# Designing a minibinder against an Oxalobacteraceae CBM2 domain-containing protein

The target was a CBM2 domain-containing protein from Oxalobacteraceae.

Target sequence: MATPISQCSVFIQIWIDTNAVQAGQTKGIYLVDNRTSGGSQNEGSVNLQTNCTRGSFICWTIIPIDPNFVASGGSVQIQSIGNSNVWGDSGQPQRVDNWNFTGQAQSGTSGNYALGLNVQAPGGSGISLSINPGIAAH

Starting binder: MSVEVLEKLIKGFMEVLKDNPGEDAYELMRDFLEEFAEEEGFTDDDFKLGDYILTQITENYLN

Folding the sequences together gives this model.
């Protein structure tokens, strides 16, 4: 059972420019978190390195830049958050709802993870994207 | 708004938050947006988009 969002303290937002994204590219993808004062690096980039304490519960949220994209029939989704030593015994982060995944930086190690995303234009075309941000847990 | 300007805006918001811990994040981010919008020549629609992004980032920061 996925960790409830209400138990999370680290929040990562994935902003998608649905007019700019292209298959096989990172253009139009911006990652930010609520850990800037906590030492996170590369805010605004696909290479965001979120710095948190060991055991932190993390929520990822995907958000289209165009606030009307979903109402127009489009969708943005986190497809998957890949396995990493960062999660330890808690396992891979899991989907909570249409826009959110939750997980735990349980192991206290640092590492990168695969973040799989899907952007579907109104009328049915879809793009799958993959980026590799990181967690530095201490 | 262009991809380059949007990237600068989001990164600018995050620099404000980084540089001003423990202060009123919304007001500081709003001040940044207004100055950035003037410098970049935002349309009304550009400014509304910037305000939407500011609101979402600020809510995330305050969690």
């Amino acid at each position: 059972m996925a960790t409830p969002i209400s138990q999370c303290s680290v929040f990562i937002q994935i902003w998608i420019d649905t007019n700019a994204v292209q298959a096989g590219q990172t253009k139009g993808i911006y990652l930010v978190d609520n850990r800037t004062s906590g030492g996170s690096q590369n805010e605004g980039s696909v290479n965001l390195q979120t710095n948190c304490t060991r055991g932190s519960f993390i929520c990822w949220t995907i958000i289209p830049i165009d606030p009307n994209f979903v109402a127009s029939g489009g969708s943005v989704q986190i497809q998957s958050i890949g396995n990493s030593n960062v999660w330890g015994d808690s396992g891979q982060p899991q989907r909570v709802d249409n826009w959110n995944f939750t997980g735990q930086a349980q192991s206290g190690t640092s590492g990168n993870y695969a973040l799989g995303l899907n952007v579907q234009a109104p009328g049915g075309s879809g793009i799958s994207l993959s980026i590799n941000p990181g967690i530095a847990a201490h | 708004m262009s991809v380059e300007v949007l990237e600068k805006l989001i990164k600018g918001f995050m620099e404000v938050l980084k540089d001003n811990p423990g202060e009123d994040a919304y007001e500081l981010m709003r001040d940044f947006l207004e100055e950035f919008a003037e410098e970049e020549g935002f349309t009304d629609d550009d400014f509304k988009l910037g305000d939407y992004i500011l609101t979402q980032i600020t809510e995330n920061y305050l969690n």

All structures and binding effects described here were computed, and none was measured.

## Helix 1 and the binder's C-terminal end

Trial 1 combined V3F and E7W in helix 1 with L49I in helix 3, and was predicted to be strongly deleterious. In the starting binder, V3 lay against target K27, E7 against target Y30 and L49 against target I65. The mutant could not be placed reliably on the target. The bulky aromatics may have crowded helix 1, but no single mutation could be blamed. The starting binder remained the template, the design on which the next trial was built.

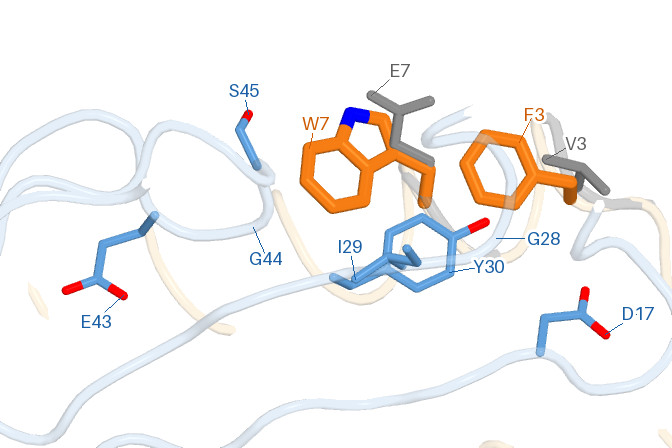
V3F and E7W overlaid on the template's pose near target D17, Y30 and G44, with old side chains gray, new ones orange and target residues blue. Only one of the repeated predictions is pictured each time, with dashes for its possible hydrogen bonds; the text counts only contacts that most of the models share.

Trial 2 introduced L6I, E38K and N60Y, and came out far ahead in the prediction. In helix 1, I6 kept the leucine's contacts with target Y30 and I65 but left target D17. Position 38, in helix 2, had no lasting contact before or after. Near the end of helix 3, N60 had touched target F11 and Q13 and hydrogen-bonded to the F11 backbone, whereas Y60 rested against target Q13 and T61. Elsewhere, V3 gained a backbone hydrogen bond to target Y30, and I57 reached target V32. Both helices may thus have settled better onto the target. All three mutations entered the template.

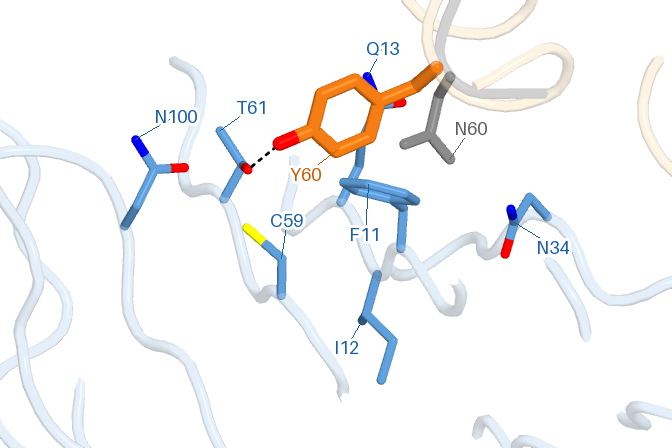
N60Y beside target F11, Q13 and T61.

Trial 3, V3L with E7N, was predicted to bind much more weakly. These helix 1 positions had engaged target K27 and Y30, and the mutant gave no dependable complex. Leucine is longer than valine, while asparagine is shorter than glutamate and uncharged, so either might have upset the fit.

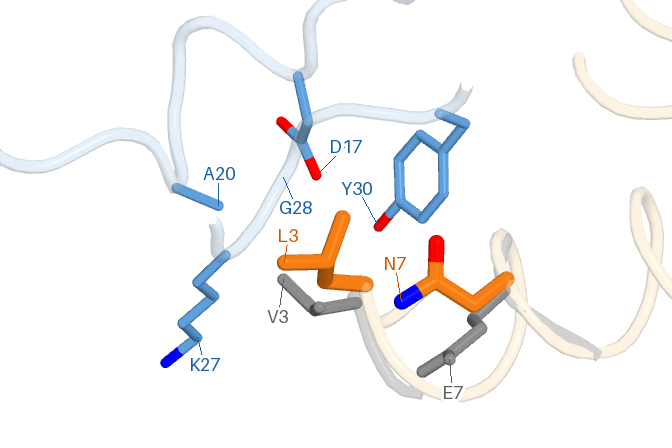
V3L and E7N overlaid on the template's pose near target K27 and Y30.

In trial 4, E7F and N63L were predicted to be neutral together. F7 kept the contact with target Y30 and added target G44, which binder K11 gave up. At the C-terminus, L63 touched target F11 as N63 had, and in helix 1 M14 gained target T36. Glutamate was apparently dispensable at position 7, which cast some suspicion on the V3 mutations in trials 1 and 3. The template was kept.

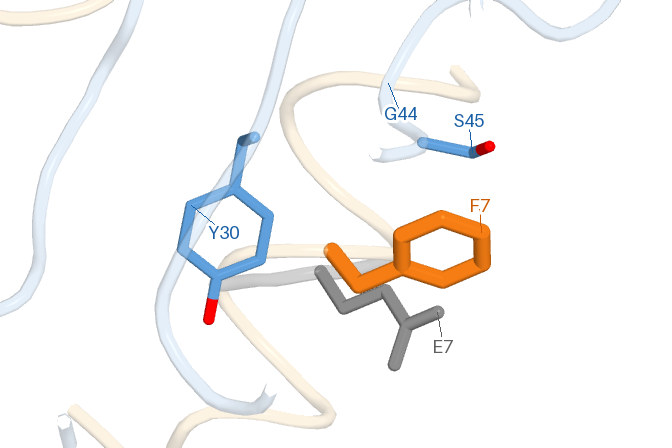
E7F with target Y30, G44 and S45.

## Contacts along both helices

Trial 5 made K11I, L17I and Y52F, and ranked far worse. In helix 1, K11 had contacted target G44 and hydrogen-bonded to target S45, while L17 only grazed target T36. In helix 3, Y52 had leaned on target W15 and P67. Isoleucine cannot form a side-chain hydrogen bond, making K11I a plausible cause, but without a trustworthy structure this remained a guess. Nothing was carried forward.

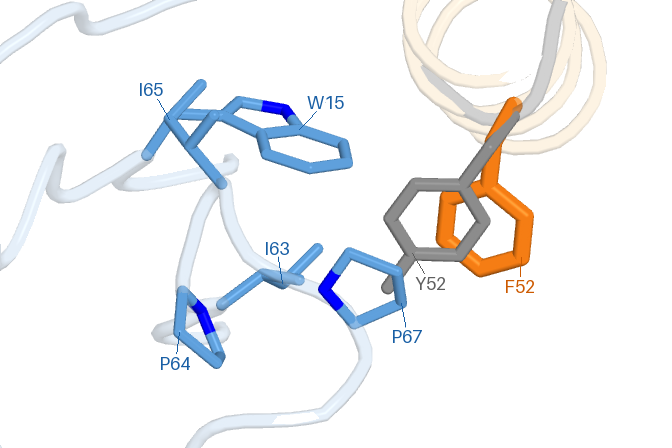
Y52F overlaid on the template's pose near target W15, I65 and P67.

Trial 6 paired M14Y with P21Y and fell far behind in the prediction, leaving the template unchanged. M14, in helix 1, had fitted against target V32 and E43, while the loop residue P21 just brushed target S37. No convincing binding mode emerged. A rigid ring may not have fitted where flexible methionine did, or losing proline may have loosened the loop.

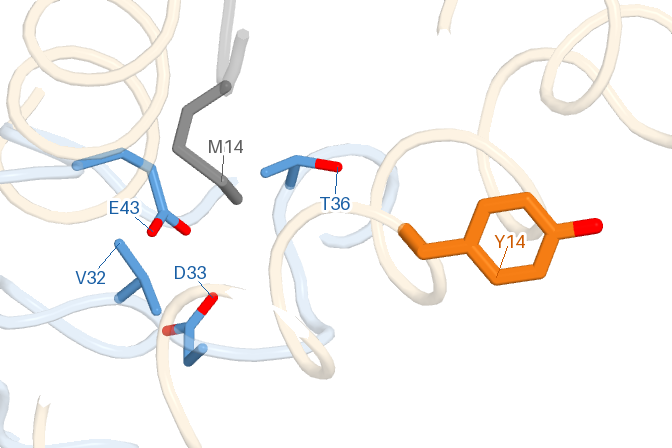
M14Y overlaid on the template's pose near target V32, T36 and E43.

For trial 7, with V3D, P21L and Y61Q, much weaker binding was predicted. V3 had met target K27 and Y30, P21 was peripheral, and Y61 in helix 3 had rested on target N34. The mutant's placement was uncertain. Aspartate would have put a negative charge near target D17, although losing the Y61 ring could also have mattered. The template stood.

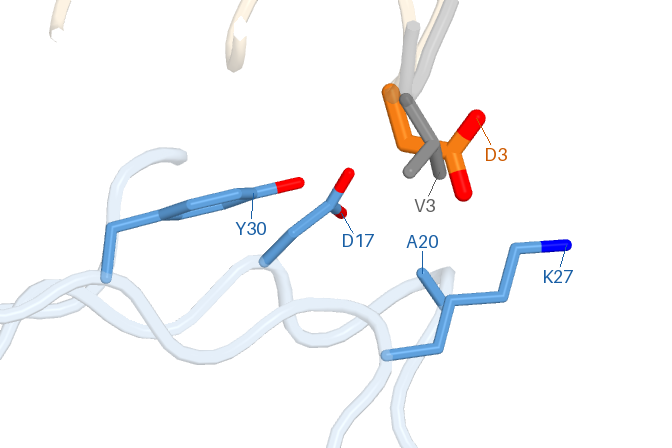
V3D among target D17, A20, K27 and Y30.

Trial 8, K18T with I57S, was predicted to be highly deleterious and was discarded. K18, in helix 1, had scarcely reached target T36, whereas I57 had bridged target W15 and V32. The mutant had no reliable pose, but replacing a hydrophobic side chain with a small polar one against those nonpolar residues seemed the likelier cause.

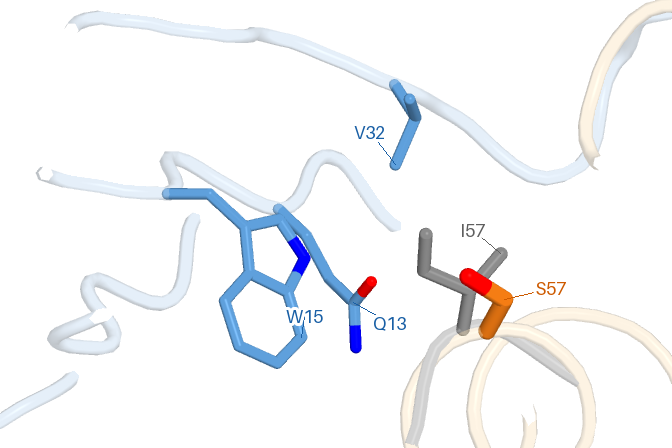
I57S overlaid on the template's pose near target Q13, W15 and V32.

## Helix 3 and the target strand around Q13

Trial 9 combined the reversions I6L and Y60N with N63Q, and ranked worse. L6 regained target D17. N60 touched target F11 and Q13 without recovering its original hydrogen bond, and Q63 let go of target F11. Along helix 3, I53 lost target I65, and I57 lost target W15 and V32, suggesting a looser hydrophobic center. The template kept I6, Y60 and N63.

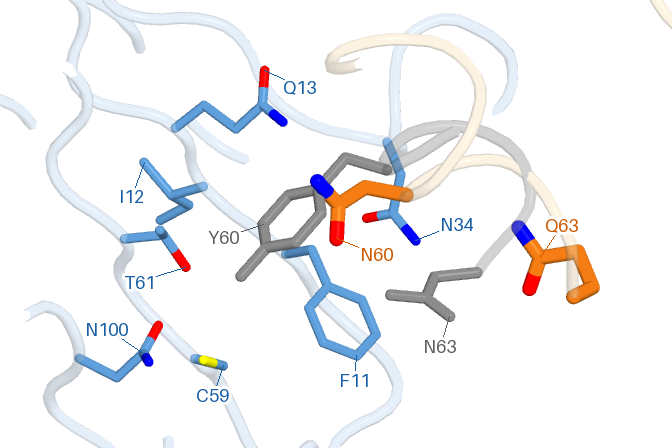
Y60N and N63Q near target F11, Q13 and T61.

In trial 10, Y52W, I57V and Y60N came out far behind in the prediction. The binder adopted a different pose. W52 met target F11 and N34, whereas Y52 had met target W15 and P67. The smaller V57 kept target W15 but lost target V32, and N60 only skimmed target I63. With helix 3 displaced, the individual effects could not be separated. None of the mutations was retained.

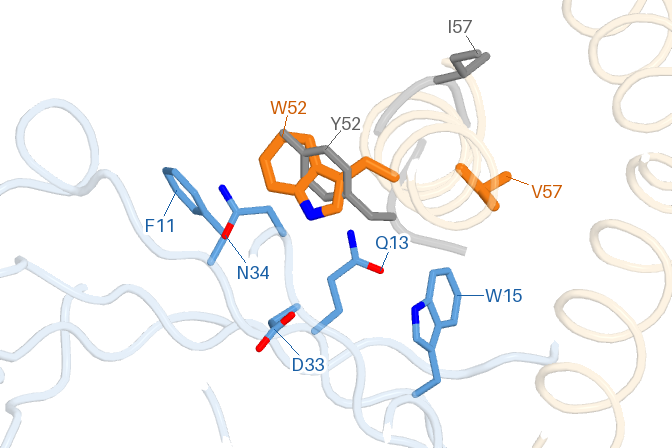
Y52W and I57V near target F11, W15 and N34, with the old binder overlaid on the new pose.

Trial 11, Y60M with N63R, was predicted to bind more tightly. Where Y60 had touched target Q13 and T61, M60 lay between the target stretches F11 to Q13 and V32 to N34. R63 preserved the contact with target F11. Binder Y61 traded target N34 for a hydrogen bond to target S37, and M14 gained target T36. A slender, flexible side chain probably entered a recess that the ring did not, although Y60M was not tested alone. Both mutations joined the template.

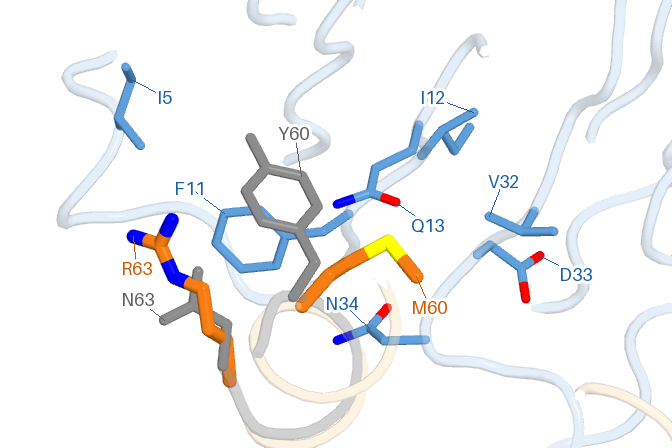
Y60M and N63R with target F11, Q13, V32 and N34.

Trial 12 made M60N and R63Q, which ranked far worse and were dropped. Q63 still touched target F11, but the shorter N60 reached only target F11 and Q13. Binder I57 lost target V32, and M14 lost target T36. Y61 exchanged its hydrogen bond to target S37 for one to the backbone of target D33, and lay against target D33 and N34. As in trial 9, asparagine appeared too short to anchor this end of the helix.

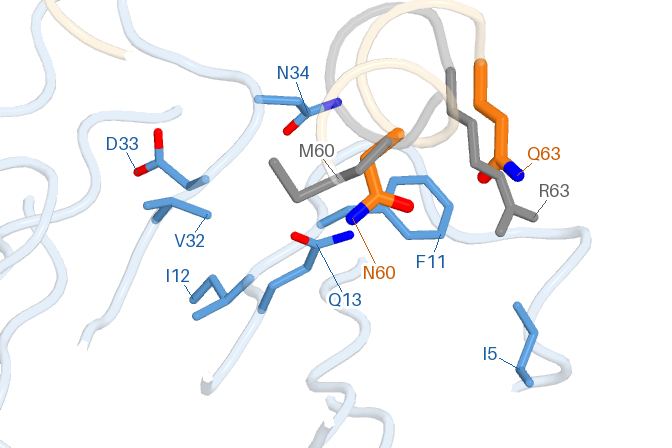
M60N and R63Q with target F11, Q13, V32 and N34.

Trial 13, comprising I6L, K18R and Q56N, came out about level in the prediction. L6 met target Y30 and I65 as I6 had, and R18 settled more firmly against target T36. N56 kept both the contact with target W15 and the backbone hydrogen bond to target Q13. Leucine and isoleucine thus seemed interchangeable at position 6, hinting that position 60 had mattered more in trial 2. The template did not change.

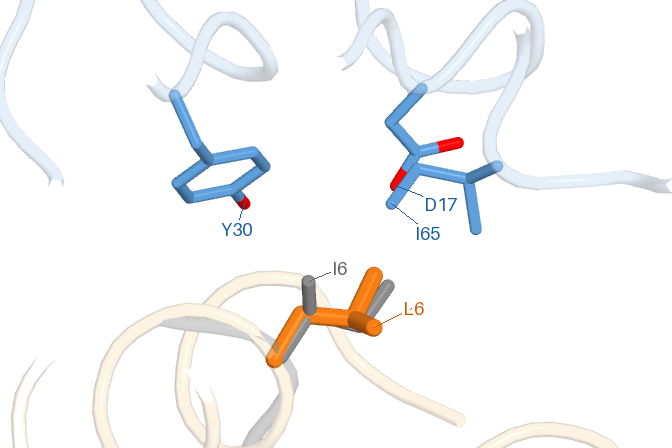
I6L beside target D17, Y30 and I65.

In trial 14, I10V and M60Q were predicted to be neutral as a pair. In helix 1, the smaller V10 lost target Y30 and only brushed target V32 and G44. Q60 occupied much the same site as methionine and hydrogen-bonded to the backbone of target F11, Q13 and V32. Glutamine is one methylene longer than asparagine, so reach seemed more important here than hydrophobicity, though a gain at one position could have masked a loss at the other. The template retained I10 and M60.

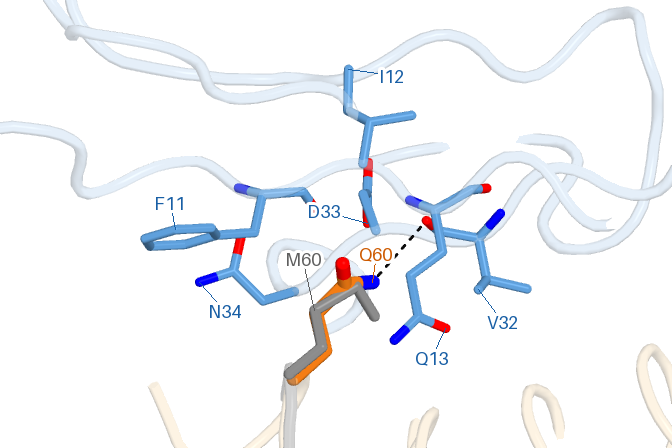
M60Q among target F11, Q13, V32 and N34.

## The surfaces around target Y30 and W15

Trial 15 introduced V3G, K11E and Q56M, and was predicted to bind far more weakly. G3 made only glancing contact with target D17 and Y30, and the charge-reversed E11 lost target G44 and S45. M56 kept the glutamine's contacts and added target I63, while Y61 regained target N34. However, M14, I53 and I57 lost target T36, I65 and V32, respectively. The helix 1 mutations looked the more likely culprits, especially as glycine also tends to destabilize helices. All three mutations were set aside.

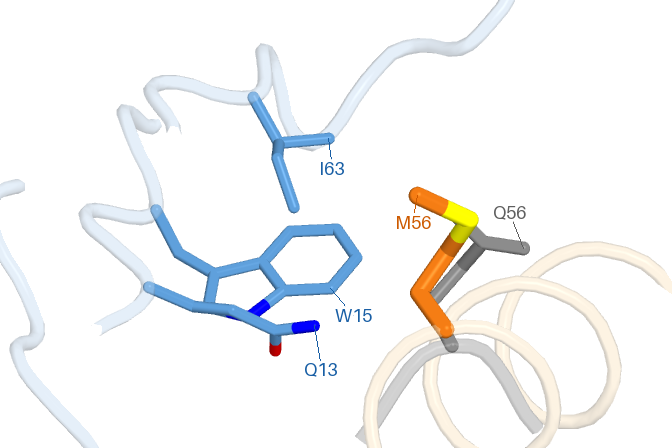
Q56M with target Q13, W15 and I63.

Trial 16, K18R with I53S, was predicted to be strongly deleterious, so the template stayed. K18 had sat at the rim near target T36 and S37, and I53 had covered target W15 and I65. No credible complex was obtained. Because K18R had been tolerated in trial 13, the loss most probably came from putting serine against this hydrophobic patch.

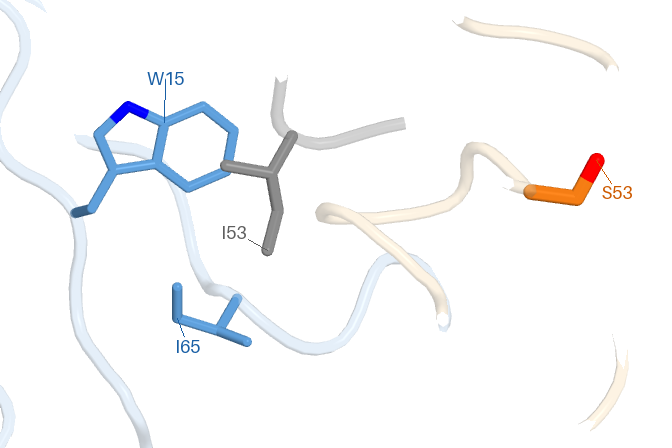
I53S overlaid on the template's pose near target W15 and I65.

Trial 17 combined V3Q, Y52F and R63Y, and ranked far worse. The binder shifted to another pose, with Q3 against target Y30, G44 and S45, and Y63 away from target F11. F52 left target W15 and P67 for the site around target Q13 and V32 that M60 had occupied. The contacts did not reveal which mutation drove the move, and none was kept.

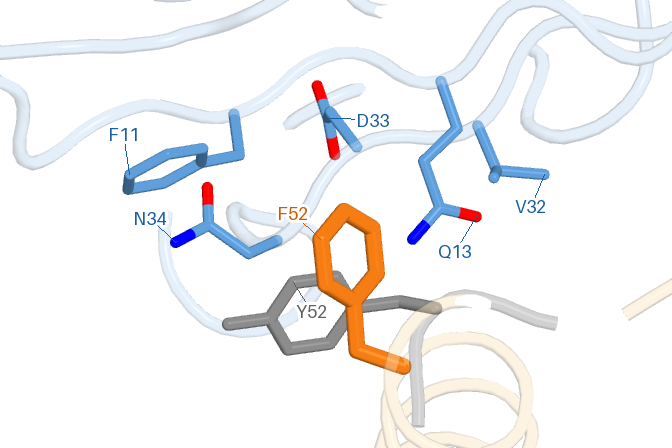
Y52F near target F11, Q13, V32 and N34, with the old binder overlaid on the new pose.

## The whole interface

The best design was the template from trial 11, carrying L6I, E38K, N60M and N63R relative to the start. It ranked far better than the starting binder, and its interface was predicted with confidence.

Final binder: MSVEVIEKLIKGFMEVLKDNPGEDAYELMRDFLEEFAKEEGFTDDDFKLGDYILTQITEMYLR

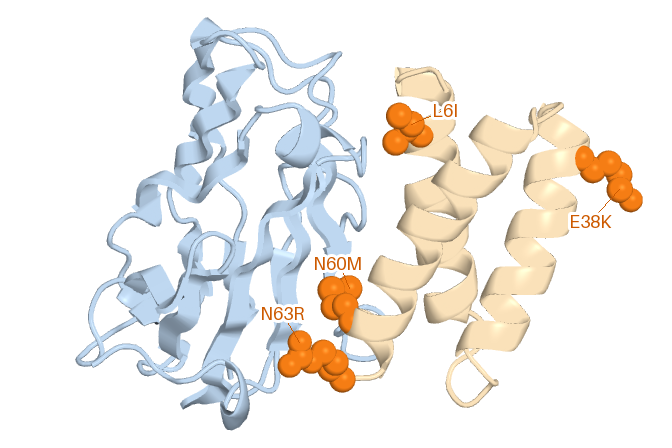
The final complex, with the target pale blue, the binder pale orange and side chains that differ from the start as orange spheres.

The predictions favored a hydrophobic face on helix 3, with L49, Y52, I53 and I57 covering target W15, V32, I65 and P67. At position 60 they favored a long, flexible side chain reaching between target Q13 and V32, either methionine or, as tested alongside I10V, glutamine. Y61 added a hydrogen bond to target S37.

On helix 1, the favored arrangement kept V3 near target K27 and Y30, isoleucine or leucine at position 6, K11 bonded to target S45 and M14 against target V32. Binder positions 7, 18, 56 and 63 accepted some substitutions.

The predictions argued against serine at 53 or 57 and asparagine at 60. Every variant that replaced V3, K11, M14 or Y52 also ranked far worse, although always with other mutations present, so those residues were best left alone even though their separate contributions remained unresolved.